A minibinder against an M61 peptidase domain

The target was a peptidase M61 catalytic domain-containing protein from the spotted fever group: MDKQDYITLLAHEHLHNCTGKKIRNNLERLNYWWSEGLTDYYSRVLALRSSVITLEEFVEEFNKFFENYYLSPVINEPNNLIETDYWQDYAVQRLPYYCGFVLALYLDNFIKENNKSKSLDNVMLDLFKTSKEQEFSSDYFKTIVKNYVPKGIDKEINEYIEQGKTIDLNY

The starting design was a minibinder of 73 residues: LLLNDDNSVIVVFVTRAPDGSIVTIVLKIYEDDDGIIQIKILGTETIDTDNLSDEETLEEALEYALSIIKEYQ

Structure prediction before any mutation:
């Protein structure tokens, strides 16, 4: 394990605690695409912004997630089936991480295209401002997104997460 | 990696999907007006490889990426 892997792991665990994943009950597994995938995305973005990793290291991490997502043998399976017998399958366990990572990139750009000078950063900051008094959930996240893009993101989450459609970054 | 005048970098990713097709993703990594690093999707293409060699596939992915880069110079 090199220094980059260690730093990425520490950033992931810190952001994971900030998103409140440990506070969620049995519904937490149905939100892994949000809690784990978004966390993995932002851990790399924040590491680049803070110069903890180089641009080359950042690109290597993104390439790893793109490759793992698009080569996943379960790419077209619904994420919500994780609560079934599929949970014991490694590919099924990892799908929400890869899918959520790619979806985070999609959502960030979706917001940027529909609301100039705004991005997924704004959504995440609003979530963190309410961290002590608000239950973190995908429903609350969707509500916050509507503050920045009025049509929301419910359709995309349904297609990509719940129905297992392969994410098309040509939004 | 390509360096633009505005201190941005264009990065091209090429990967294979389970059906054997090739996915090419072109991103721009730049600093916004506040100096915060941002990522913009410039484009993506899926190439059916049924009748292409590995070399022909890479050439098509490169041609796509170059066409996108020209649009964002």
């Amino acid at each position: 394990m090199d220094k980059q892997d260690y730093i990425t792991l520490l950033a992931h665990e810190h952001l994971h605690n900030c998103t409140g994943k440990k506070i969620r009950n049995n519904l937490e597994r149905l939100n892994y695409w949000w809690s784990e995938g978004l966390t993995d995305y932002y851990s790399r973005v924040l590491a680049l912004r803070s110069s903890v990793i180089t641009l080359e290291e950042f690109v290597e991490e993104f390439n790893k997630f793109f490759e793992n997502y698009y080569l996943s043998p379960v790419i077209n399976e619904p994420n919500n089936l994780i609560e079934t017998d599929y949970w014991q399958d490694y590919a099924v366990q990892r799908l929400p991480y890869y899918c959520g990572f790619v979806l985070a990139l999609y959502l960030d750009n979706f917001i940027k295209e529909n609301n100039k000078s705004k991005s997924l950063d704004n959504v995440m900051l609003d979530l963190f401002k309410t961290s002590k008094e608000q239950e973190f959930s995908s429903d609350y996240f969707k509500t916050i997104v509507k503050n920045y893009v009025p049509k929301g993101i419910d359709k995309e989450i349904n297609e990509y997460i719940e129905q297992g459609k392969t994410i098309d970054l040509n939004y | 990696l390509l360096l633009n005048d505005d201190n941005s970098v264009i990065v091209v990713f090429v990967t294979r999907a389970p059906d054997g097709s090739i996915v090419t993703i072109v991103l721009k990594i730049y600093e916004d007006d506040d100096g915060i690093i941002q990522i913009k999707i410039l484009g993506t293409e899926t190439i059916d490889t049924d009748n292409l060699s590995d070399e022909e596939t890479l050439e098509e992915a490169l041609e796509y990426a170059l066409s996108i880069i020209k649009e964002y110079q």

The site was a largely helical surface, which the binder covered with three strands. Target residues L55, F58, V59, F62, F66 and L105 formed a hydrophobic patch, bordered by Y70 and L71, by R49, N109 and K112, and by a loop carrying L169 and N170. All structures and binding outcomes here were computed predictions, not measurements. Each design was made from the best so far, the incumbent, and compared with it.

The first design carried Q38→I, in the third strand, where the glutamine had hydrogen-bonded to target K112 and D121. The predicted verdict was that binding worsened. Isoleucine still touched K112 but could form neither bond, and binder I39 lost its backbone hydrogen bond to that lysine. The glutamine's amide probably helped secure this polar edge.

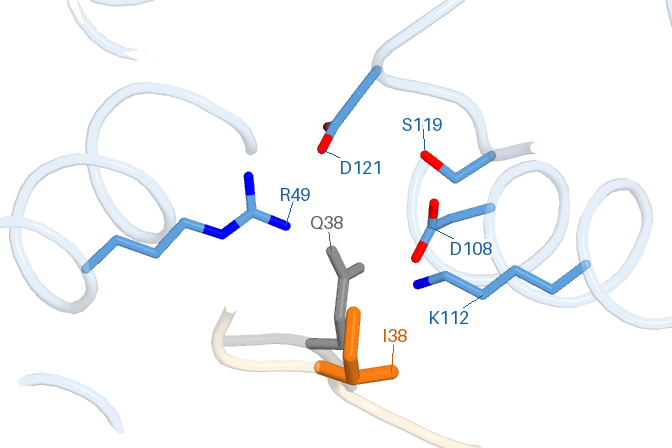
Q38→I with target K112 and D121, showing the old side chain in gray, the new one in orange and target residues in blue. The close-ups each come from a single predicted structure, whose polar contacts are dashed; the text counts only contacts that most of the models share.

Next came R16→L/I25→F/T44→D. The arginine had grazed target Y70 and L71, the isoleucine had rested on F66 and L169, and the threonine had met L169 and N170. The likely effect, as modelled, was weaker binding. On the target, the leucine now touched L71, the phenylalanine added Y70, and the aspartate made further hydrogen bonds to N170 but sat near D168. Repulsion between those acids may have outweighed the gains, though no mutation was tested alone.

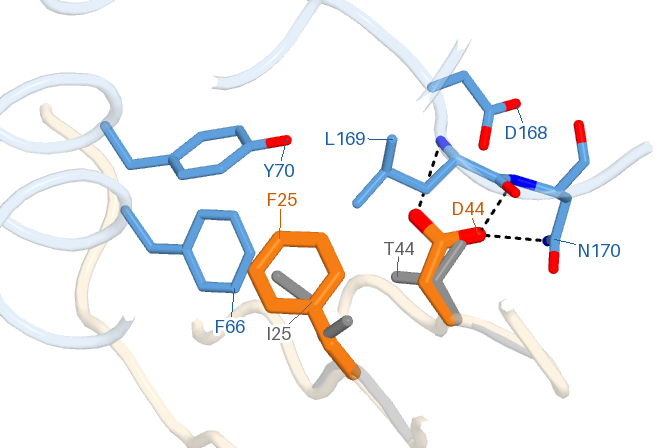
T44→D and I25→F with target F66, Y70, D168, L169 and N170.

In V11→N/F13→L/I36→H, the valine had touched target V59, the phenylalanine had spanned V59, F62, N63 and F66, and the isoleucine had leaned on R49. With these applied, the hold on the target was expected to weaken. The asparagine hydrogen-bonded to target N63 and the histidine kept R49, but the leucine gave up V59 and F62 while reaching E67. Binder L27 and I29 also lost hydrophobic contacts, suggesting a looser fit over the central patch.

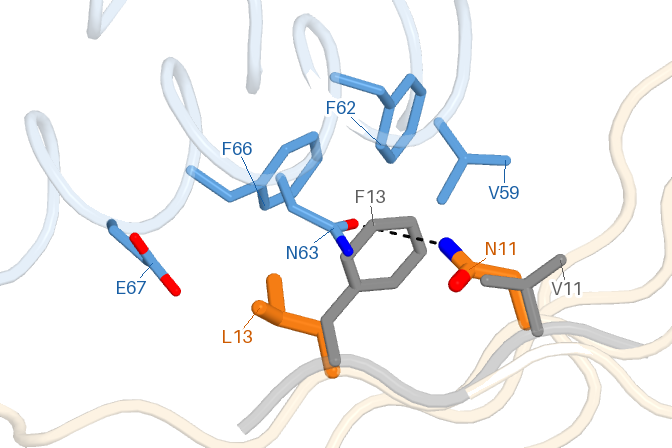
F13→L and V11→N with target V59, F62, N63, F66 and E67.

T15→V changed a first-strand threonine that lay against target Y70. By prediction, it left the binder holding about as tightly, and was not kept. Valine, similar in shape but without the hydroxyl, also reached target F66 and E67, apparently to little benefit.

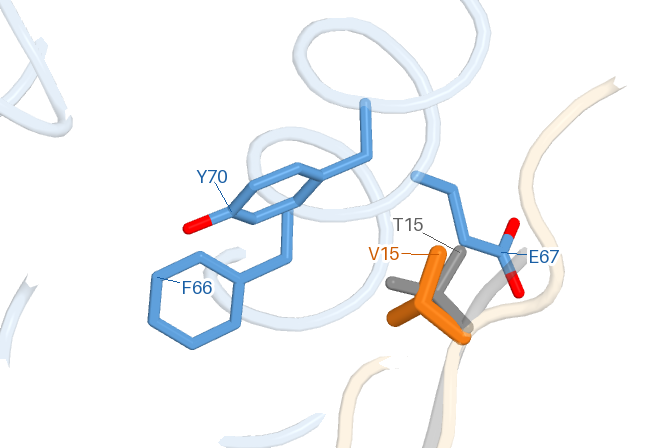
T15→V with target F66, E67 and Y70.

F13→R/L27→N/I41→L altered all three strands. The phenylalanine had covered the target helix around F62, the leucine had touched F66 and L105, and the isoleucine had sat among L105, N109, L169 and Y171. Computed affinity fell sharply against the incumbent. The arginine formed a salt bridge with target E67 but left the hydrophobic patch, the asparagine touched only F62, and the new leucine made fewer contacts than isoleucine had. Placing polar groups over a greasy surface was plausibly the main cost, although the three effects could not be separated.

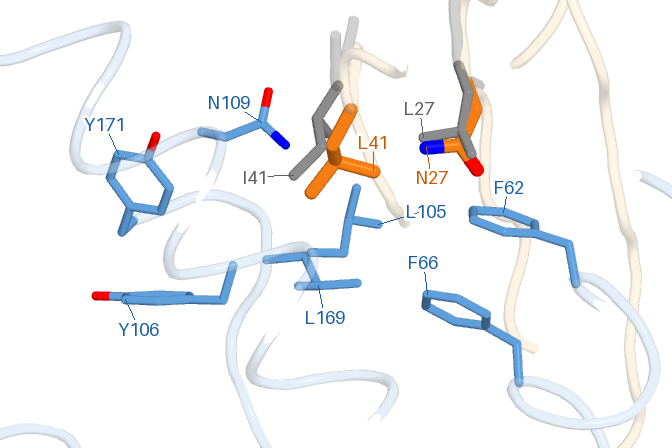
I41→L and L27→N with target F62, F66, L105, N109, L169 and Y171.

L2→N replaced a loop residue near the binder's N-terminus that had no lasting contact with the target. The modelled verdict was improved binding, and this design became the incumbent. The asparagine made no lasting contact either. Binder I25 picked up target Y70, but the contacts offered no clear explanation.

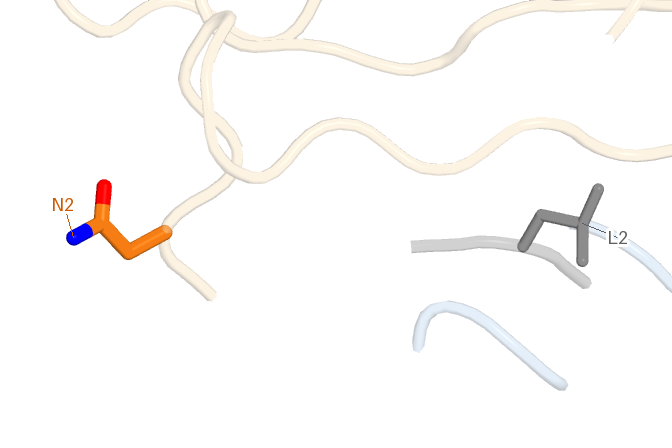
L2→N, with the old binder laid onto the new pose and no target residue close enough to draw.

P18→H, made on that background, changed a loop proline resting on target Y70 and L71. Its expected effect was stronger binding, and it was carried forward. The histidine lay along target L71, S72 and P73, its backbone hydrogen-bonded to the backbone of Y70, and binder A17 settled against that tyrosine. Proline restricts the backbone and lacks an amide hydrogen, so removing it may have allowed this pairing.

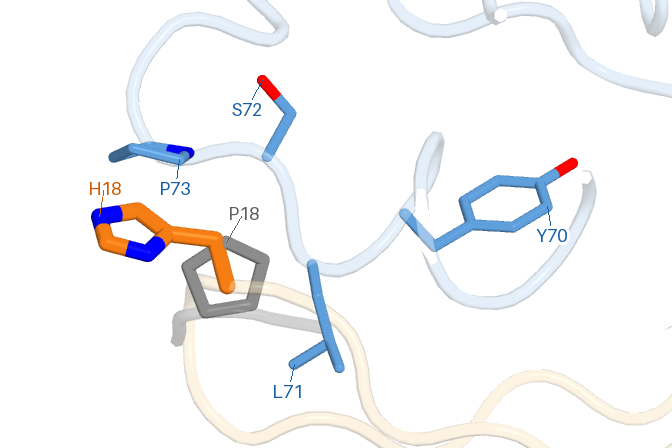
P18→H with target Y70, L71, S72 and P73.

L27→M concerned a second-strand leucine that by then touched target F62, F66 and L105. With it applied, binding was predicted to persist about unchanged, so the incumbent stayed. Methionine kept only F62, and binder I39 lost its backbone hydrogen bond to target N109. Remaining hydrophobic may have mattered more here than any particular contact.

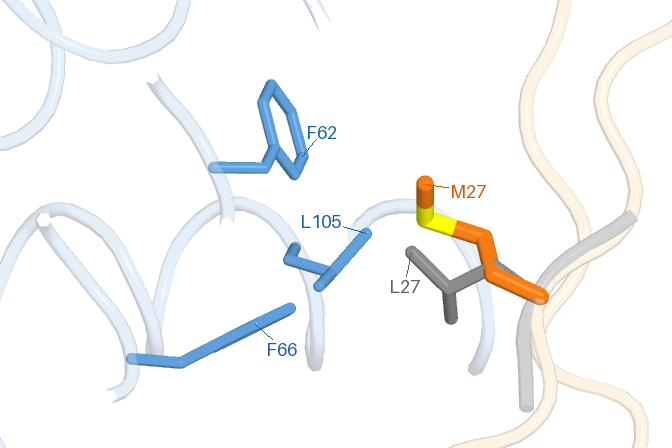
L27→M with target F62, F66 and L105.

I37→V shortened a third-strand residue that touched target L48 and R49, with a backbone hydrogen bond to R49. The modelled binder probably held just as tightly, and the mutation was not adopted. Valine preserved all these interactions, suggesting that the extra carbon was dispensable.

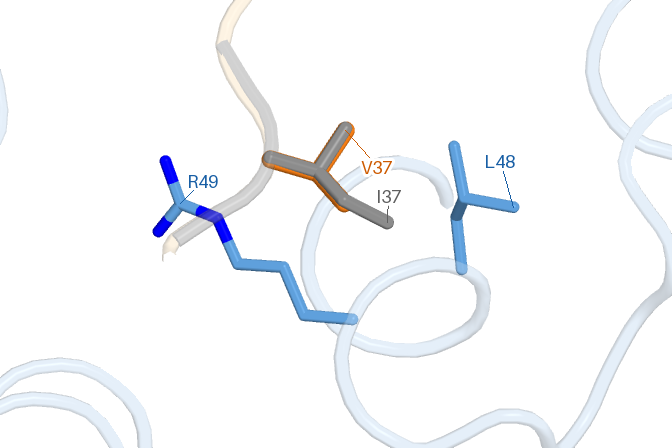
I37→V with target L48 and R49.

In V9→I/I39→R/I41→Y, the valine had touched target L55. Binder I39 had sat against target F58, F62 and L105, and binder I41 against L105, N109 and L169, both with backbone hydrogen bonds to N109. Predicted affinity dropped far below the incumbent's. The binder could not be placed reliably, so no new contacts could be read. A charge and a bulky ring may have been too much for the space the isoleucines had filled, though neither was tested alone.

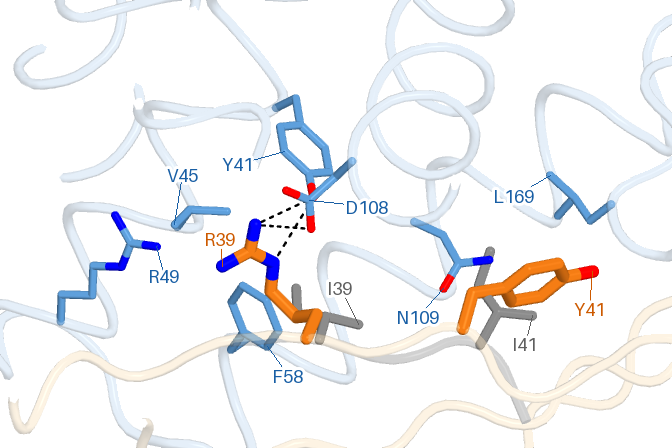
Binder mutations I39→R and I41→Y with target V45, R49, F58, D108, N109 and L169.

T15→G/R16→M/Q38→Y replaced a threonine lying on target E67 and Y70, an arginine skimming Y70 and L71, and the glutamine bonded to K112. The computed verdict was that binding worsened. Glycine lost the threonine's contacts, and methionine stayed marginal. Tyrosine touched target K112 and S119 and hydrogen-bonded to D121, but the bonds from binder positions 38 and 39 to K112 disappeared. The same loss had accompanied Q38→I, making it a plausible contributor.

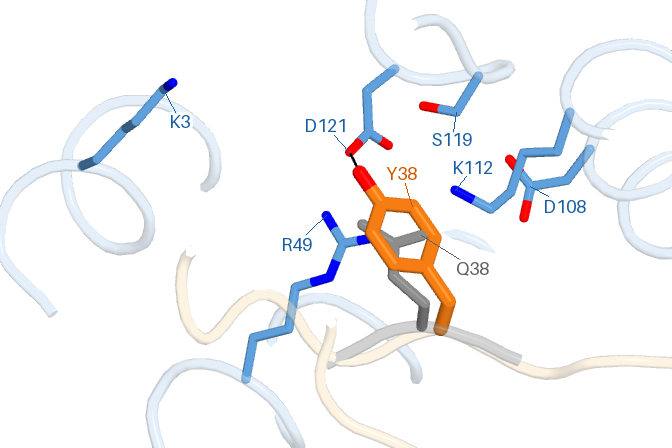
Q38→Y with target K112, S119 and D121.

A17→G removed a first-strand methyl group that rested on target Y70. The likely effect was neither stronger nor weaker predicted binding, and alanine stayed. Glycine only brushed target Y70 and L71, so the methyl contact seemed to contribute little.

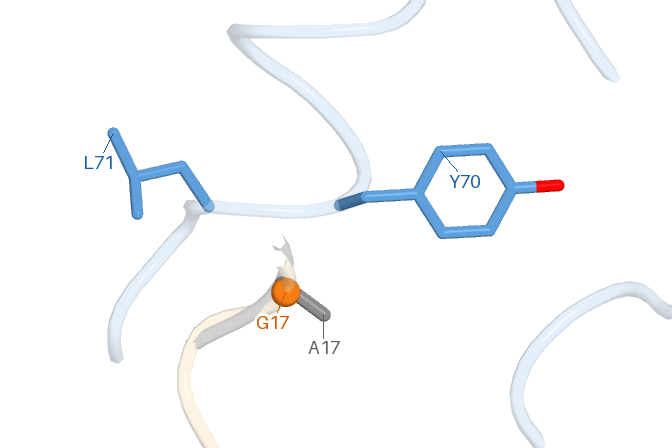
A17→G with target Y70 and L71.

In T15→V/T44→S/Y72→N, binder T15 had touched target E67 and Y70, binder T44 had met target L169 and N170, and Y72, in the binder's helix, had made no persistent contact. With these applied, binding was expected to strengthen, and the design became the incumbent. Valine added target F66, serine kept only L169, and asparagine stayed off the interface. Since T15→V alone had been neutral on an earlier background, the gain could not be assigned to one mutation, and the contacts did not settle it.

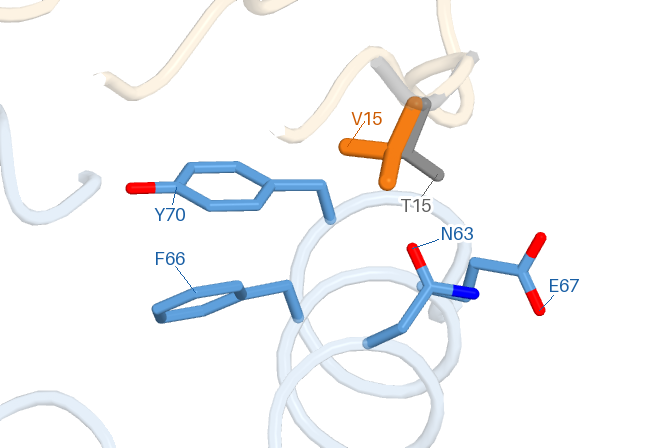
T15→V with target N63, F66, E67 and Y70.

V9→K put a charge where a first-strand valine had touched target L55. In the prediction it left the binder bound about as tightly, and it was not retained. Lysine still met L55, perhaps using its hydrocarbon stem while its amine stayed in water.

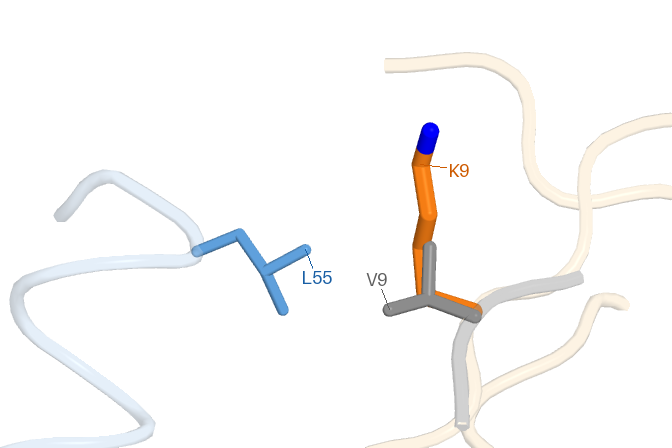
V9→K with target L55.

V11→T introduced a hydroxyl where valine had rested on target V59. Modelled affinity was maintained relative to the incumbent, which stood. Threonine kept the contact, probably because it shares valine's branched shape.

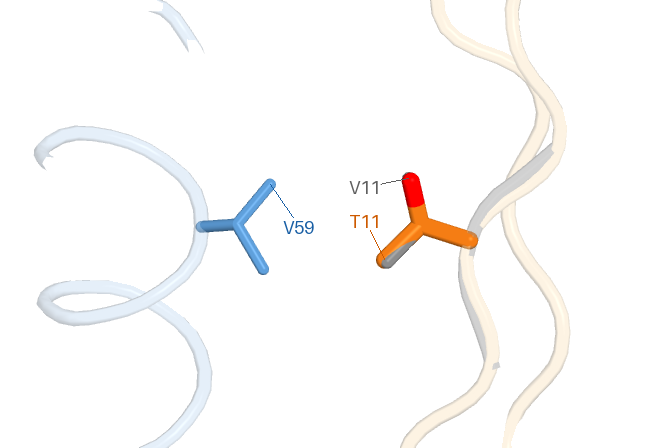
V11→T with target V59.

L1→E changed the binder's N-terminal leucine, which had come to lie against target L48 and L55. The predicted verdict was worse binding. Glutamate made no stable contact, presumably because a carboxylate favors water over a pair of leucines.

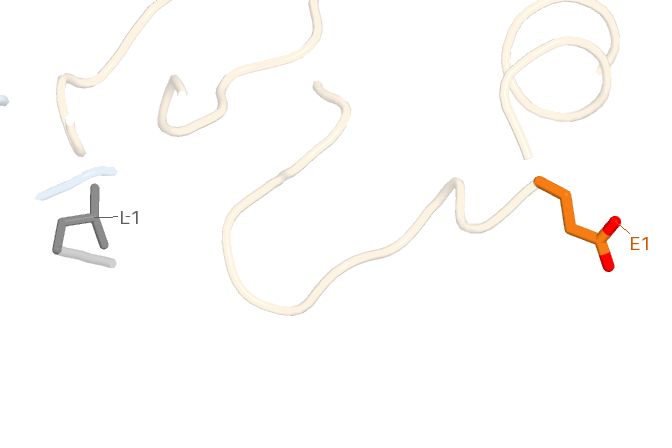
L1→E, with the old binder laid onto the new pose and no target residue close enough to draw.

The best design overall therefore carried L2→N/T15→V/P18→H/T44→S/Y72→N. It was predicted to bind far better than the start, with a confidently modelled interface: LNLNDDNSVIVVFVVRAHDGSIVTIVLKIYEDDDGIIQIKILGSETIDTDNLSDEETLEEALEYALSIIKENQ

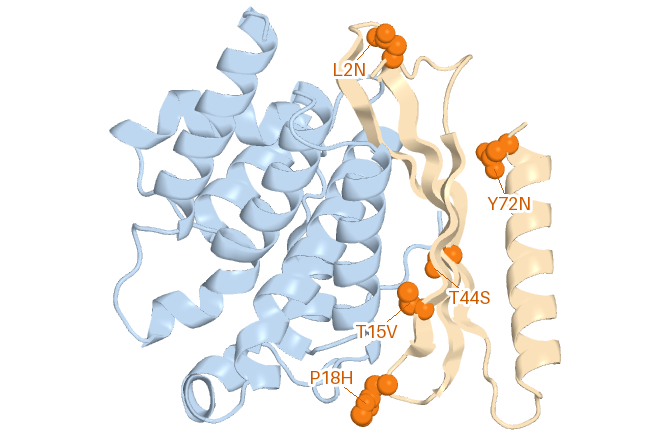
The final complex, with the target pale blue, the binder pale orange and side chains that differ from the start as orange spheres.

The predictions favored a hydrophobic strand face, with binder F13, I25, L27, I29, I39 and I41 covering the target surface around F58, F62, F66, L105 and L169. Around it, they favored glutamine at binder position 38 for hydrogen bonding to target K112, histidine over proline at 18 for backbone pairing with target Y70, and leucine at 1 against target L48 and L55. Binder positions 9, 11, 17 and 37 tolerated the single mutations tried, and 27 accepted methionine. Asparagine at 2 helped for unclear reasons, as did the combined changes at 15, 44 and 72. The predictions argued against glutamate at 1 and, on evidence from combined mutations only, against polar or charged side chains at 13, 27 and 39, a bulky ring at 41, and an acid beside target D168.